Our starting design is a nanobody docked against an ABM domain-containing protein from Eisenbacteria bacterium. Every structure and binding effect here comes from computation, not measurement.

The target: MLVIVWEFVVKPERSEDFESLYREDGAWAELFRESPGFVSTTLMKDLKLPLRYMVADRWTSEEAFEEFKRSHAERYQALDLRCQRFTERETELGRFDFVH

The starting nanobody, numbered sequentially along its chain: QVQLVESGGGPVEAGGSLRLSCAASGRTDNLLTMAWFRQAPGKEREFLSVLRWRSGTTSIADSVKGRFTMSRDPAKITVYLQMNGLKPEDTAVYYCAASKVYYSDSGGKAEDFYDWGQGTQVTVSS

Folding the sequences together gives this model.
């Protein structure tokens, strides 16, 4: 199982917009659920830094995520374009194999 | 690691145009940020443009705005720098770079980029 971990720093006063897109029942999750390889997305807010978030996306495999990106390329790009307006900084921290 | 290979440089007359290419290979599954820099002899690397891979969104440095345009081809995993109205001052080695960090409101600093191509020489004659 693939886990992709992201860090975001959100622009001032844009936390609600960001959360509406990235929470487990938000716009990203709705799009990802169209793929049978999607498992879950988890949104975490830093306890000390109110504009800092972590996101963990879980997929059955790297190949499943790559297939999603190929089959949903236009919608993936369009949603990403909407989302980038709300963040100041975005970092892919890493990709992990889930250990049971 | 992402491997980056630039091409399309060479001699060109002032006022002319060139299109540079940068093909990415290796671990391209996590591309986030790609950029063009240049370095003239005796100078520091200068930021030119940055592209967010997922959306294709680009930003261009003020010094070349209106003359240079960045774009991508997702199928070829390639970014381009279209350079028009070239001047002798544009003579430099042009570098492609990649990063796992994206800043929405700023250009790139060379220290934020960890994967670099070998560069391609552009020489603009008057």
């Amino acid at each position: 199982m693939l886990v992709i971990v992201w860090e975001f720093v959100v622009k001032p006063e844009r936390s609600e917009d960001f959360e509406s897109l990235y929470r487990e029942d938000g716009a990203w999750a709705e799009l990802f659920r169209e793929s049978p390889g999607f498992v879950s997305t988890t949104l975490m807010k830093d306890l000390k830094l109110p504009l800092r978030y972590m996101v963990a996306d879980r997929w059955t495999s790297e190949e499943a995520f790559e297939e999603f990106k190929r089959s949903h390329a236009e919608r993936y790009q369009a949603l990403d374009l909407r989302c980038q307006r709300f963040t100041e900084r975005e970092t892919e921290l890493g990709r992990f194999d889930f250990v049971h | 690691q992402v491997q980056l290979v630039e091409s399309g440089g060479g001699p060109v007359e002032a006022g002319g145009s060139l299109r540079l290419s940068c093909a990415a290979s290796g671990r391209t599954d996590n591309l986030l940020t790609m950029a063009w820099f240049r370095q003239a002899p005796g100078k520091e690397r200068e930021f030119l443009s940055v592209l967010r891979w997922r959306s294709g969104t680009t930003s261009i440095a003020d010094s070349v705005k209106g003359r240079f345009t960045m774009s991508r081809d997702p199928a070829k995993i390639t970014v381009y720098l279209q350079m028009n109205g070239l001047k002798p001052e544009d003579t430099a080695v042009y570098y492609c770079a990649a990063s796992k960090v994206y800043y929405s409101d700023s250009g790139g600093k060379a220290e934020d980029f960890y994967d670099w191509g070998q560069g391609t020489q552009v020489t603009v004659s008057s």

CDR1 sits by the target's helical E62 and E66 and strand residue R95. CDR2 faces the target's helical stretch from Y76 to Q84 and reaches E90. CDR3 pairs backbone to backbone with the target strand from E88 to E92. Each variant swaps nanobody residues in the incumbent, the best design so far.

## Variant 1

We begin with N30->S in CDR1, R54->K in CDR2 and V101->T in CDR3. N30 touches target E92 and R95, R54 forms salt bridges with target D80 and E90, and V101 rests on target R89 and T91.

The variant ranks higher and becomes the incumbent. S30 lies against E92, K54 keeps the E90 bridge and reaches target W6, and T101 adds a hydrogen bond to T91. Threonine offers valine's shape plus a hydroxyl, which may help, but no swap can be credited alone.

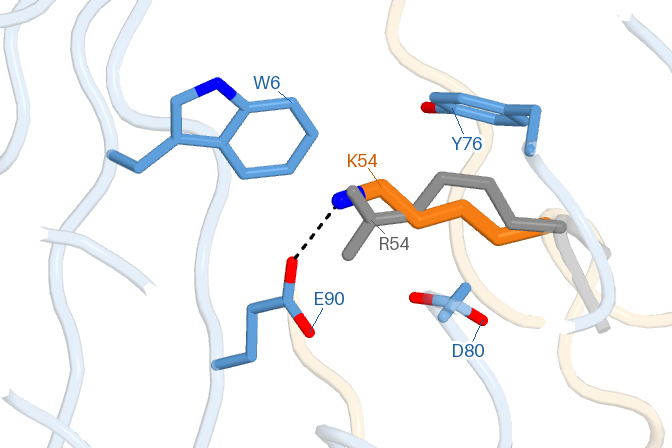
R54->K beside target W6, Y76, D80 and E90, with the old side chain gray, the new one orange and target residues blue. Throughout, dashed lines are the polar contacts of just the one model drawn; the text goes by what most predictions agree on, which may be fewer bonds.

## Variant 2

Next comes D29->S in CDR1. The aspartate contacts target R95 but sits near the like charges of target E62 and E92.

Predicted affinity is higher, so we keep the serine. It hydrogen-bonds to E62 and R95, touches target E66, and uses its backbone to bond with target K69 and R95. Replacing repulsion with a small hydrogen-bond donor probably explains the gain.

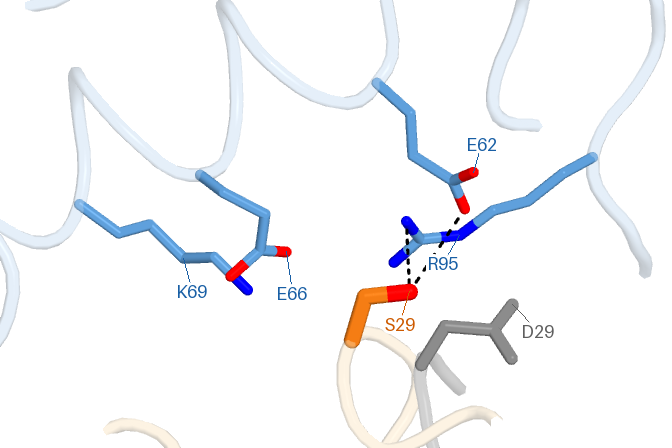
D29->S among target E62, E66, K69 and R95.

## Variant 3

Here we have R52->F and K54->R in CDR2, with K100->R in CDR3. R52 bridges target D80 and E90, K54 bridges E90, and K100 pairs its backbone with target E92.

The predicted effect is strongly negative. F52 finds no lasting contact, although R54 reaches both acids and R100 retains the backbone pairing. Losing R52's charge is a plausible cause, though the other swaps may contribute.

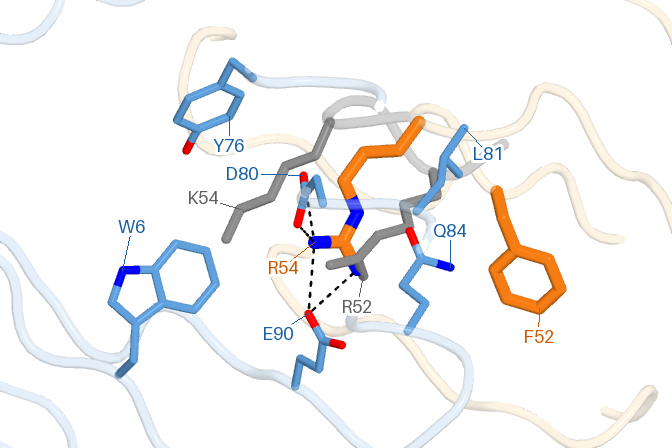
K54->R and R52->F near target W6, Y76, D80, L81, Q84 and E90.

## Variant 4

Now take S29->D, K54->R, T101->S and G107->N. S29 bonds to target E62, K69 and R95, K54 bridges target E90, and T101 touches target R89 and T91. G107, in CDR3, has no persistent contact.

This combination ranks much lower. D29 puts negative charge beside E62 again, and S101 keeps T91 but loses R89. R54 adds a bridge to target D80, while N107 stays clear of the target. Variant 2 makes the aspartate a likely contributor.

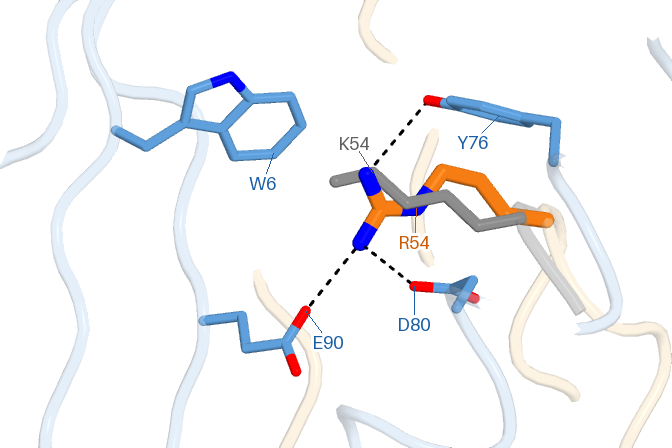
K54->R with target W6, Y76, D80 and E90.

## Variant 5

What about K100->R alone? The lysine meets target E92 through its backbone.

The swap is predicted to destabilize the complex. That pairing survives, but the nanobody's S29 loses target E66 and K69, and its framework R72 loses target Q77. The bulkier arginine may shift the fit, although the local contacts offer no explanation.

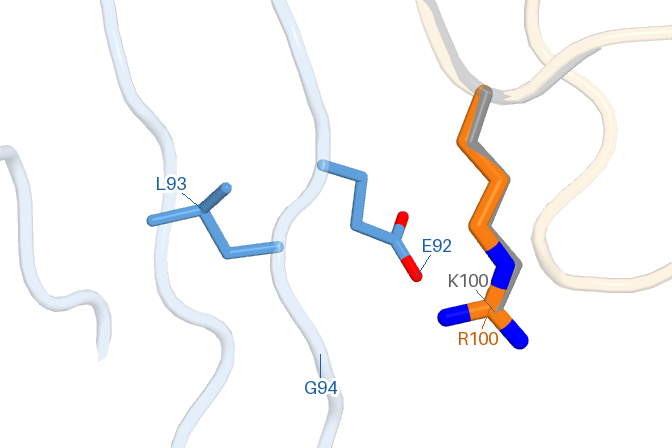
K100->R beside target E92, L93 and G94.

## Variant 6

These swaps all fall in CDR3: K100->F, Y102->W, Y103->F and D105->N. K100 and Y102 pair with the backbone of target E92 and E90, Y103 leans on target R89, and D105 bridges target K11 while lying near E88.

Predicted affinity is far lower. The backbone pairing holds, F103 stays on R89, and F100 and W102 add contact with target T91 and E90. N105, however, loses the K11 bridge. Extra aromatic surface may suit this charged strand poorly, but we cannot separate the causes.

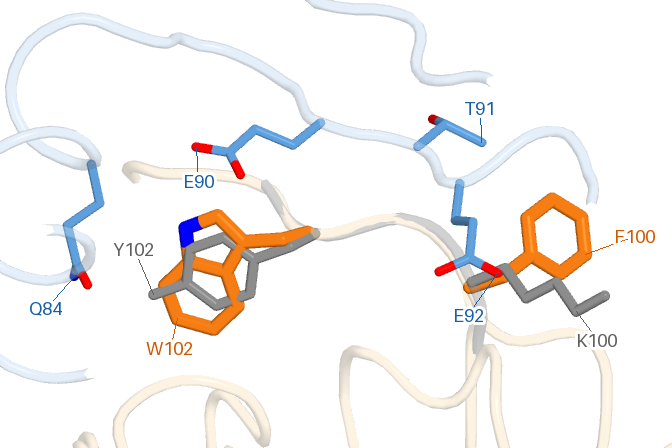
Y102->W and K100->F along target Q84, E90, T91 and E92.

## Variant 7

Consider S30->D, R52->H, S55->H and T101->Q. S30 bonds to target E92 and R95, R52 bridges target D80 and E90, S55 nestles against target D80, L81 and Q84, and T101 bonds to target T91.

The variant ranks far lower, and the model cannot place it reliably. Without trustworthy contacts we can only infer: mostly neutral histidine replaces arginine's charge poorly, and a ring at 55 may crowd the helix.

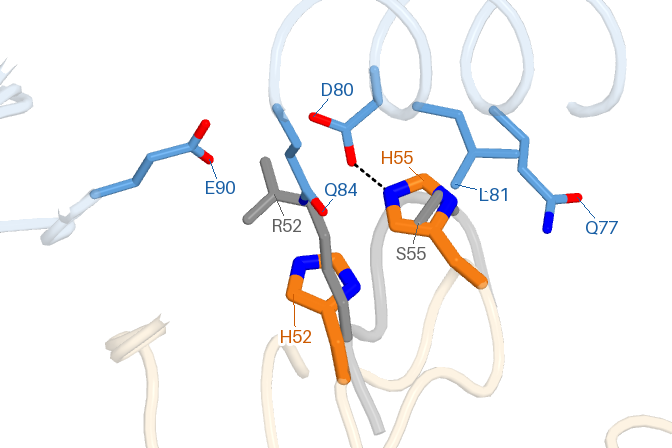
S55->H and R52->H near target Q77, D80, L81, Q84 and E90.

## Variant 8

We turn to S29->N, K100->Y and Y103->Q. S29 touches target E62, E66, K69 and R95, K100 pairs with target E92, and Y103 rests on target R89.

Together they have a negative predicted effect. N29 retains E62 and R95 but loses E66 and K69. Y100 preserves the pairing, and Q103 gains a hydrogen bond to R89. Asparagine may fit less neatly than serine, though it is not tested alone.

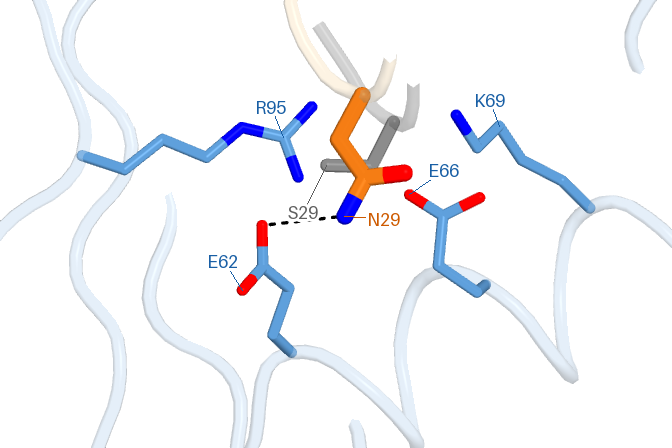
S29->N among target E62, E66, K69 and R95.

## Variant 9

This time S29->N comes with L32->H, also in CDR1, and Y103->H. S29 bonds to target E62, K69 and R95, L32 touches target E90, and Y103 touches target R89.

The set is predicted to destabilize the complex considerably. N29 again loses K69, H32 meets target W6, and H103 stays on R89. These modest contact changes do not explain so large a drop.

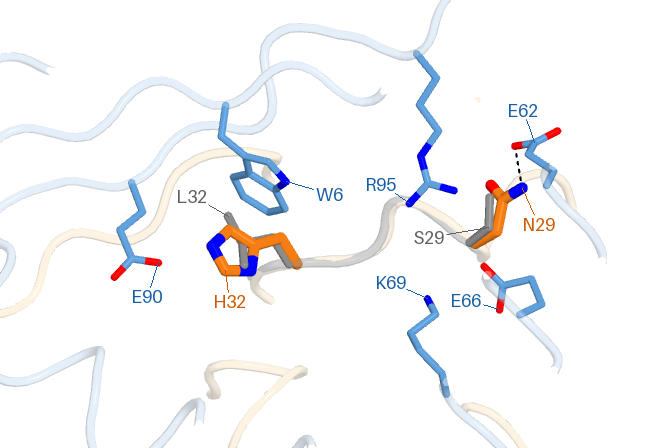
S29->N and L32->H with target W6, E62, E66, K69, E90 and R95.

## Variant 10

The swaps here are S29->T, L32->I, Y103->R and D105->E. Beforehand, S29 sits among target E62, E66, K69 and R95, while L32, Y103 and D105 contact target E90, R89 and K11, respectively.

Predicted affinity is essentially unchanged, and the incumbent stays. T29 keeps E62, E66 and R95's backbone-level grip from the nanobody, and I32 reaches target W6 and E92. R103 brings like charge to R89, and E105 only grazes K11. Either the swaps are tolerated or their effects cancel.

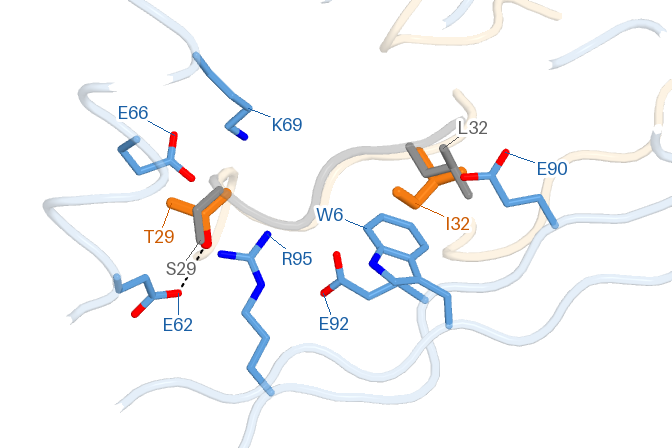
S29->T and L32->I with target W6, E62, E66, K69, E90, E92 and R95.

## Variant 11

Now Y102->R, by itself. The tyrosine pairs its backbone with target E90, in the middle of the strand.

It ranks much lower, with no dependable docking arrangement. A backbone contact evidently does not make a side chain interchangeable. Perhaps the ring supports CDR3's shape, or another positive charge is unwelcome where the nanobody's R52 and K54 already engage E90.

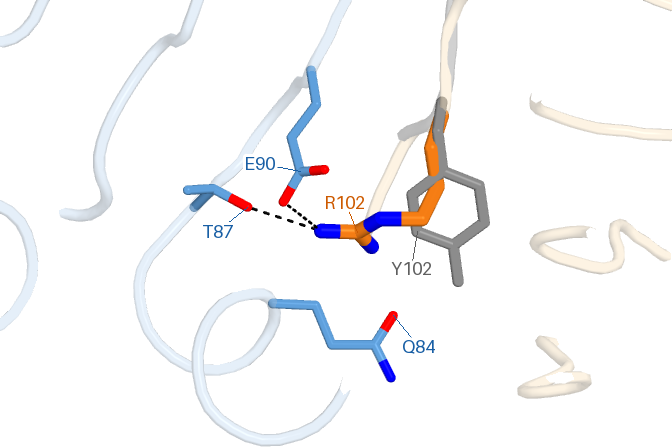
Y102->R near target Q84, T87 and E90.

## Variant 12

Next we combine S29->E, L32->F, R52->Y and K54->R. S29 bonds to target E62, K69 and R95. L32, R52 and K54 all contact target E90, and R52 also bridges target D80.

The predicted effect is sharply negative, and the nanobody's placement becomes uncertain. An acid at 29 and an uncharged ring at 52 are both plausible liabilities, though neither is isolated here.

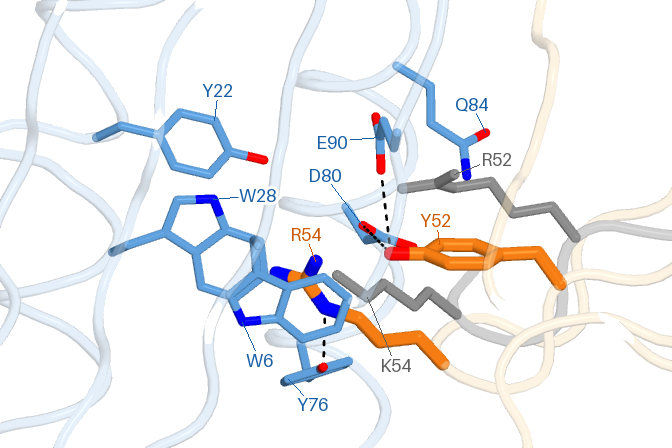
K54->R and R52->Y near target W6, Y22, W28, Y76, D80, Q84 and E90.

## Variant 13

K100->E reverses the charge of a residue whose backbone pairs with target E92.

Predicted affinity is lower. The pairing persists, while the nanobody's S29 loses contacts with target E66, K69 and R95. Repulsion from E92 could contribute, but arginine also ranks lower here, so lysine's shape probably matters alongside its charge.

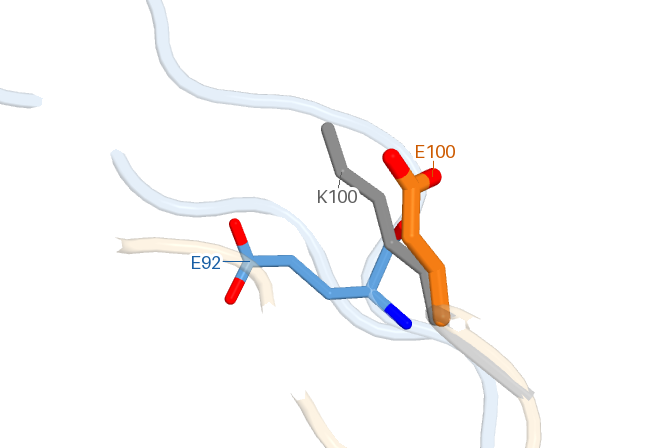
K100->E beside target E92.

## Variant 14

Here L32->V joins three CDR3 swaps: S99->A, G107->N and F113->Y. L32 touches target E90, and the others have no regular target contact.

The variant ranks higher, and we carry all four swaps forward. V32 settles against target W6, while the CDR3 replacements stay off the target. Nearby, the nanobody's K54 gives up W6 and bridges target D80, and its S30 loses hydrogen bonds. Better hydrophobic fit or loop support could be responsible.

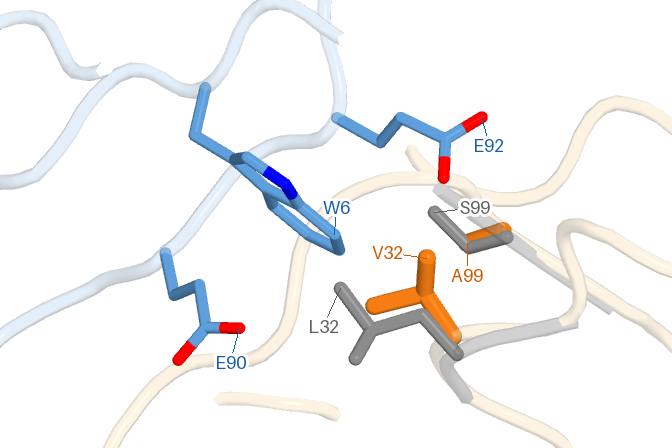
L32->V and S99->A with target W6, E90 and E92.

## Variant 15

On this new incumbent comes S29->D. The serine bonds to target E62, K69 and R95 and touches target E66.

The swap is predicted to destabilize the complex. D29 forms a salt bridge with R95, but loses K69 and faces the negative charges of E62 and E66. As in variant 2, the acidic neighborhood appears to outweigh aspartate's attraction to the arginine.

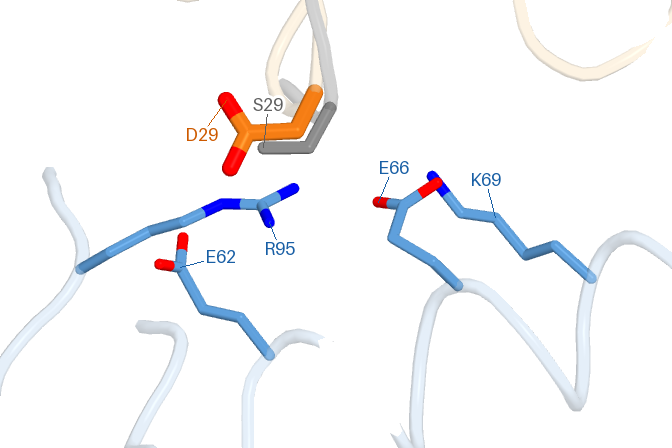
S29->D among target E62, E66, K69 and R95.

## Variant 16

Take S55->Y in CDR2. The serine lies close against the target helix, bonding to Q77 and D80 through its backbone, hydrogen-bonding to Q84 and touching L81.

This variant ranks far lower, and no reliable complex emerges. Tyrosine is probably too large for so close an approach, which would also fit the histidine in variant 7.

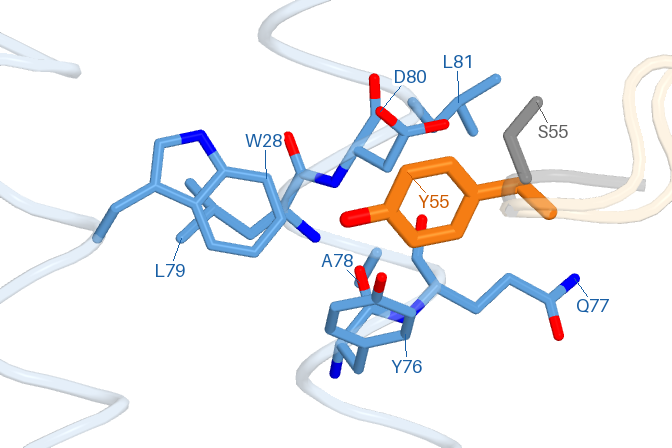
S55->Y, overlaid on the incumbent's pose, with target W28, Y76, Q77, A78, L79, D80 and L81.

## The resulting design

Variant 14 is the best overall, ranking far higher than the start, with a confidently predicted interface. It carries D29->S, N30->S, L32->V, R54->K, S99->A, V101->T, G107->N and F113->Y.

Its sequence: QVQLVESGGGPVEAGGSLRLSCAASGRTSSLVTMAWFRQAPGKEREFLSVLRWKSGTTSIADSVKGRFTMSRDPAKITVYLQMNGLKPEDTAVYYCAAAKTYYSDSNGKAEDYYDWGQGTQVTVSS

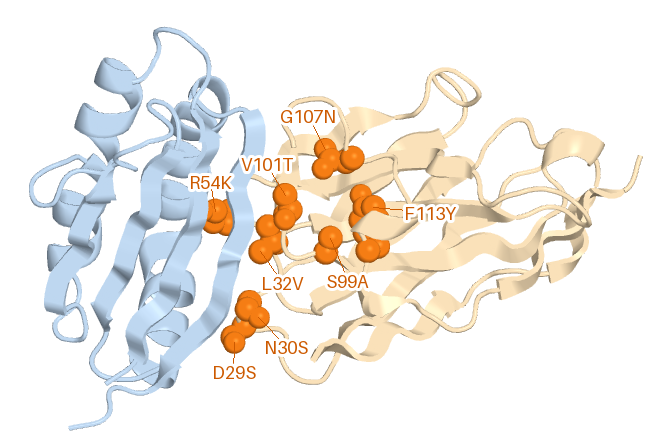
The whole final complex, with the target pale blue, the nanobody pale orange and side chains that differ from the start as orange spheres.

So what does this target want? The predictions favor a small, neutral hydroxyl at nanobody position 29, among target E62, E66, K69 and R95. They favor positive charge facing target D80 and E90, supplied by R52 and K54, and a small serine at 55 against the helix. Along the target strand, they favor backbone pairing through positions 100, 102 and 104, with lysine at 100, which now also bridges target E92, and tyrosine at 102. T101 beside target T91 and V32 beside target W6 fit well, though their benefit is seen only in combination.

The predictions argue against an acid at 29, bulk at 55, arginine or glutamate at 100, and arginine at 102. Replacing R52 also looks risky, although it is never changed alone.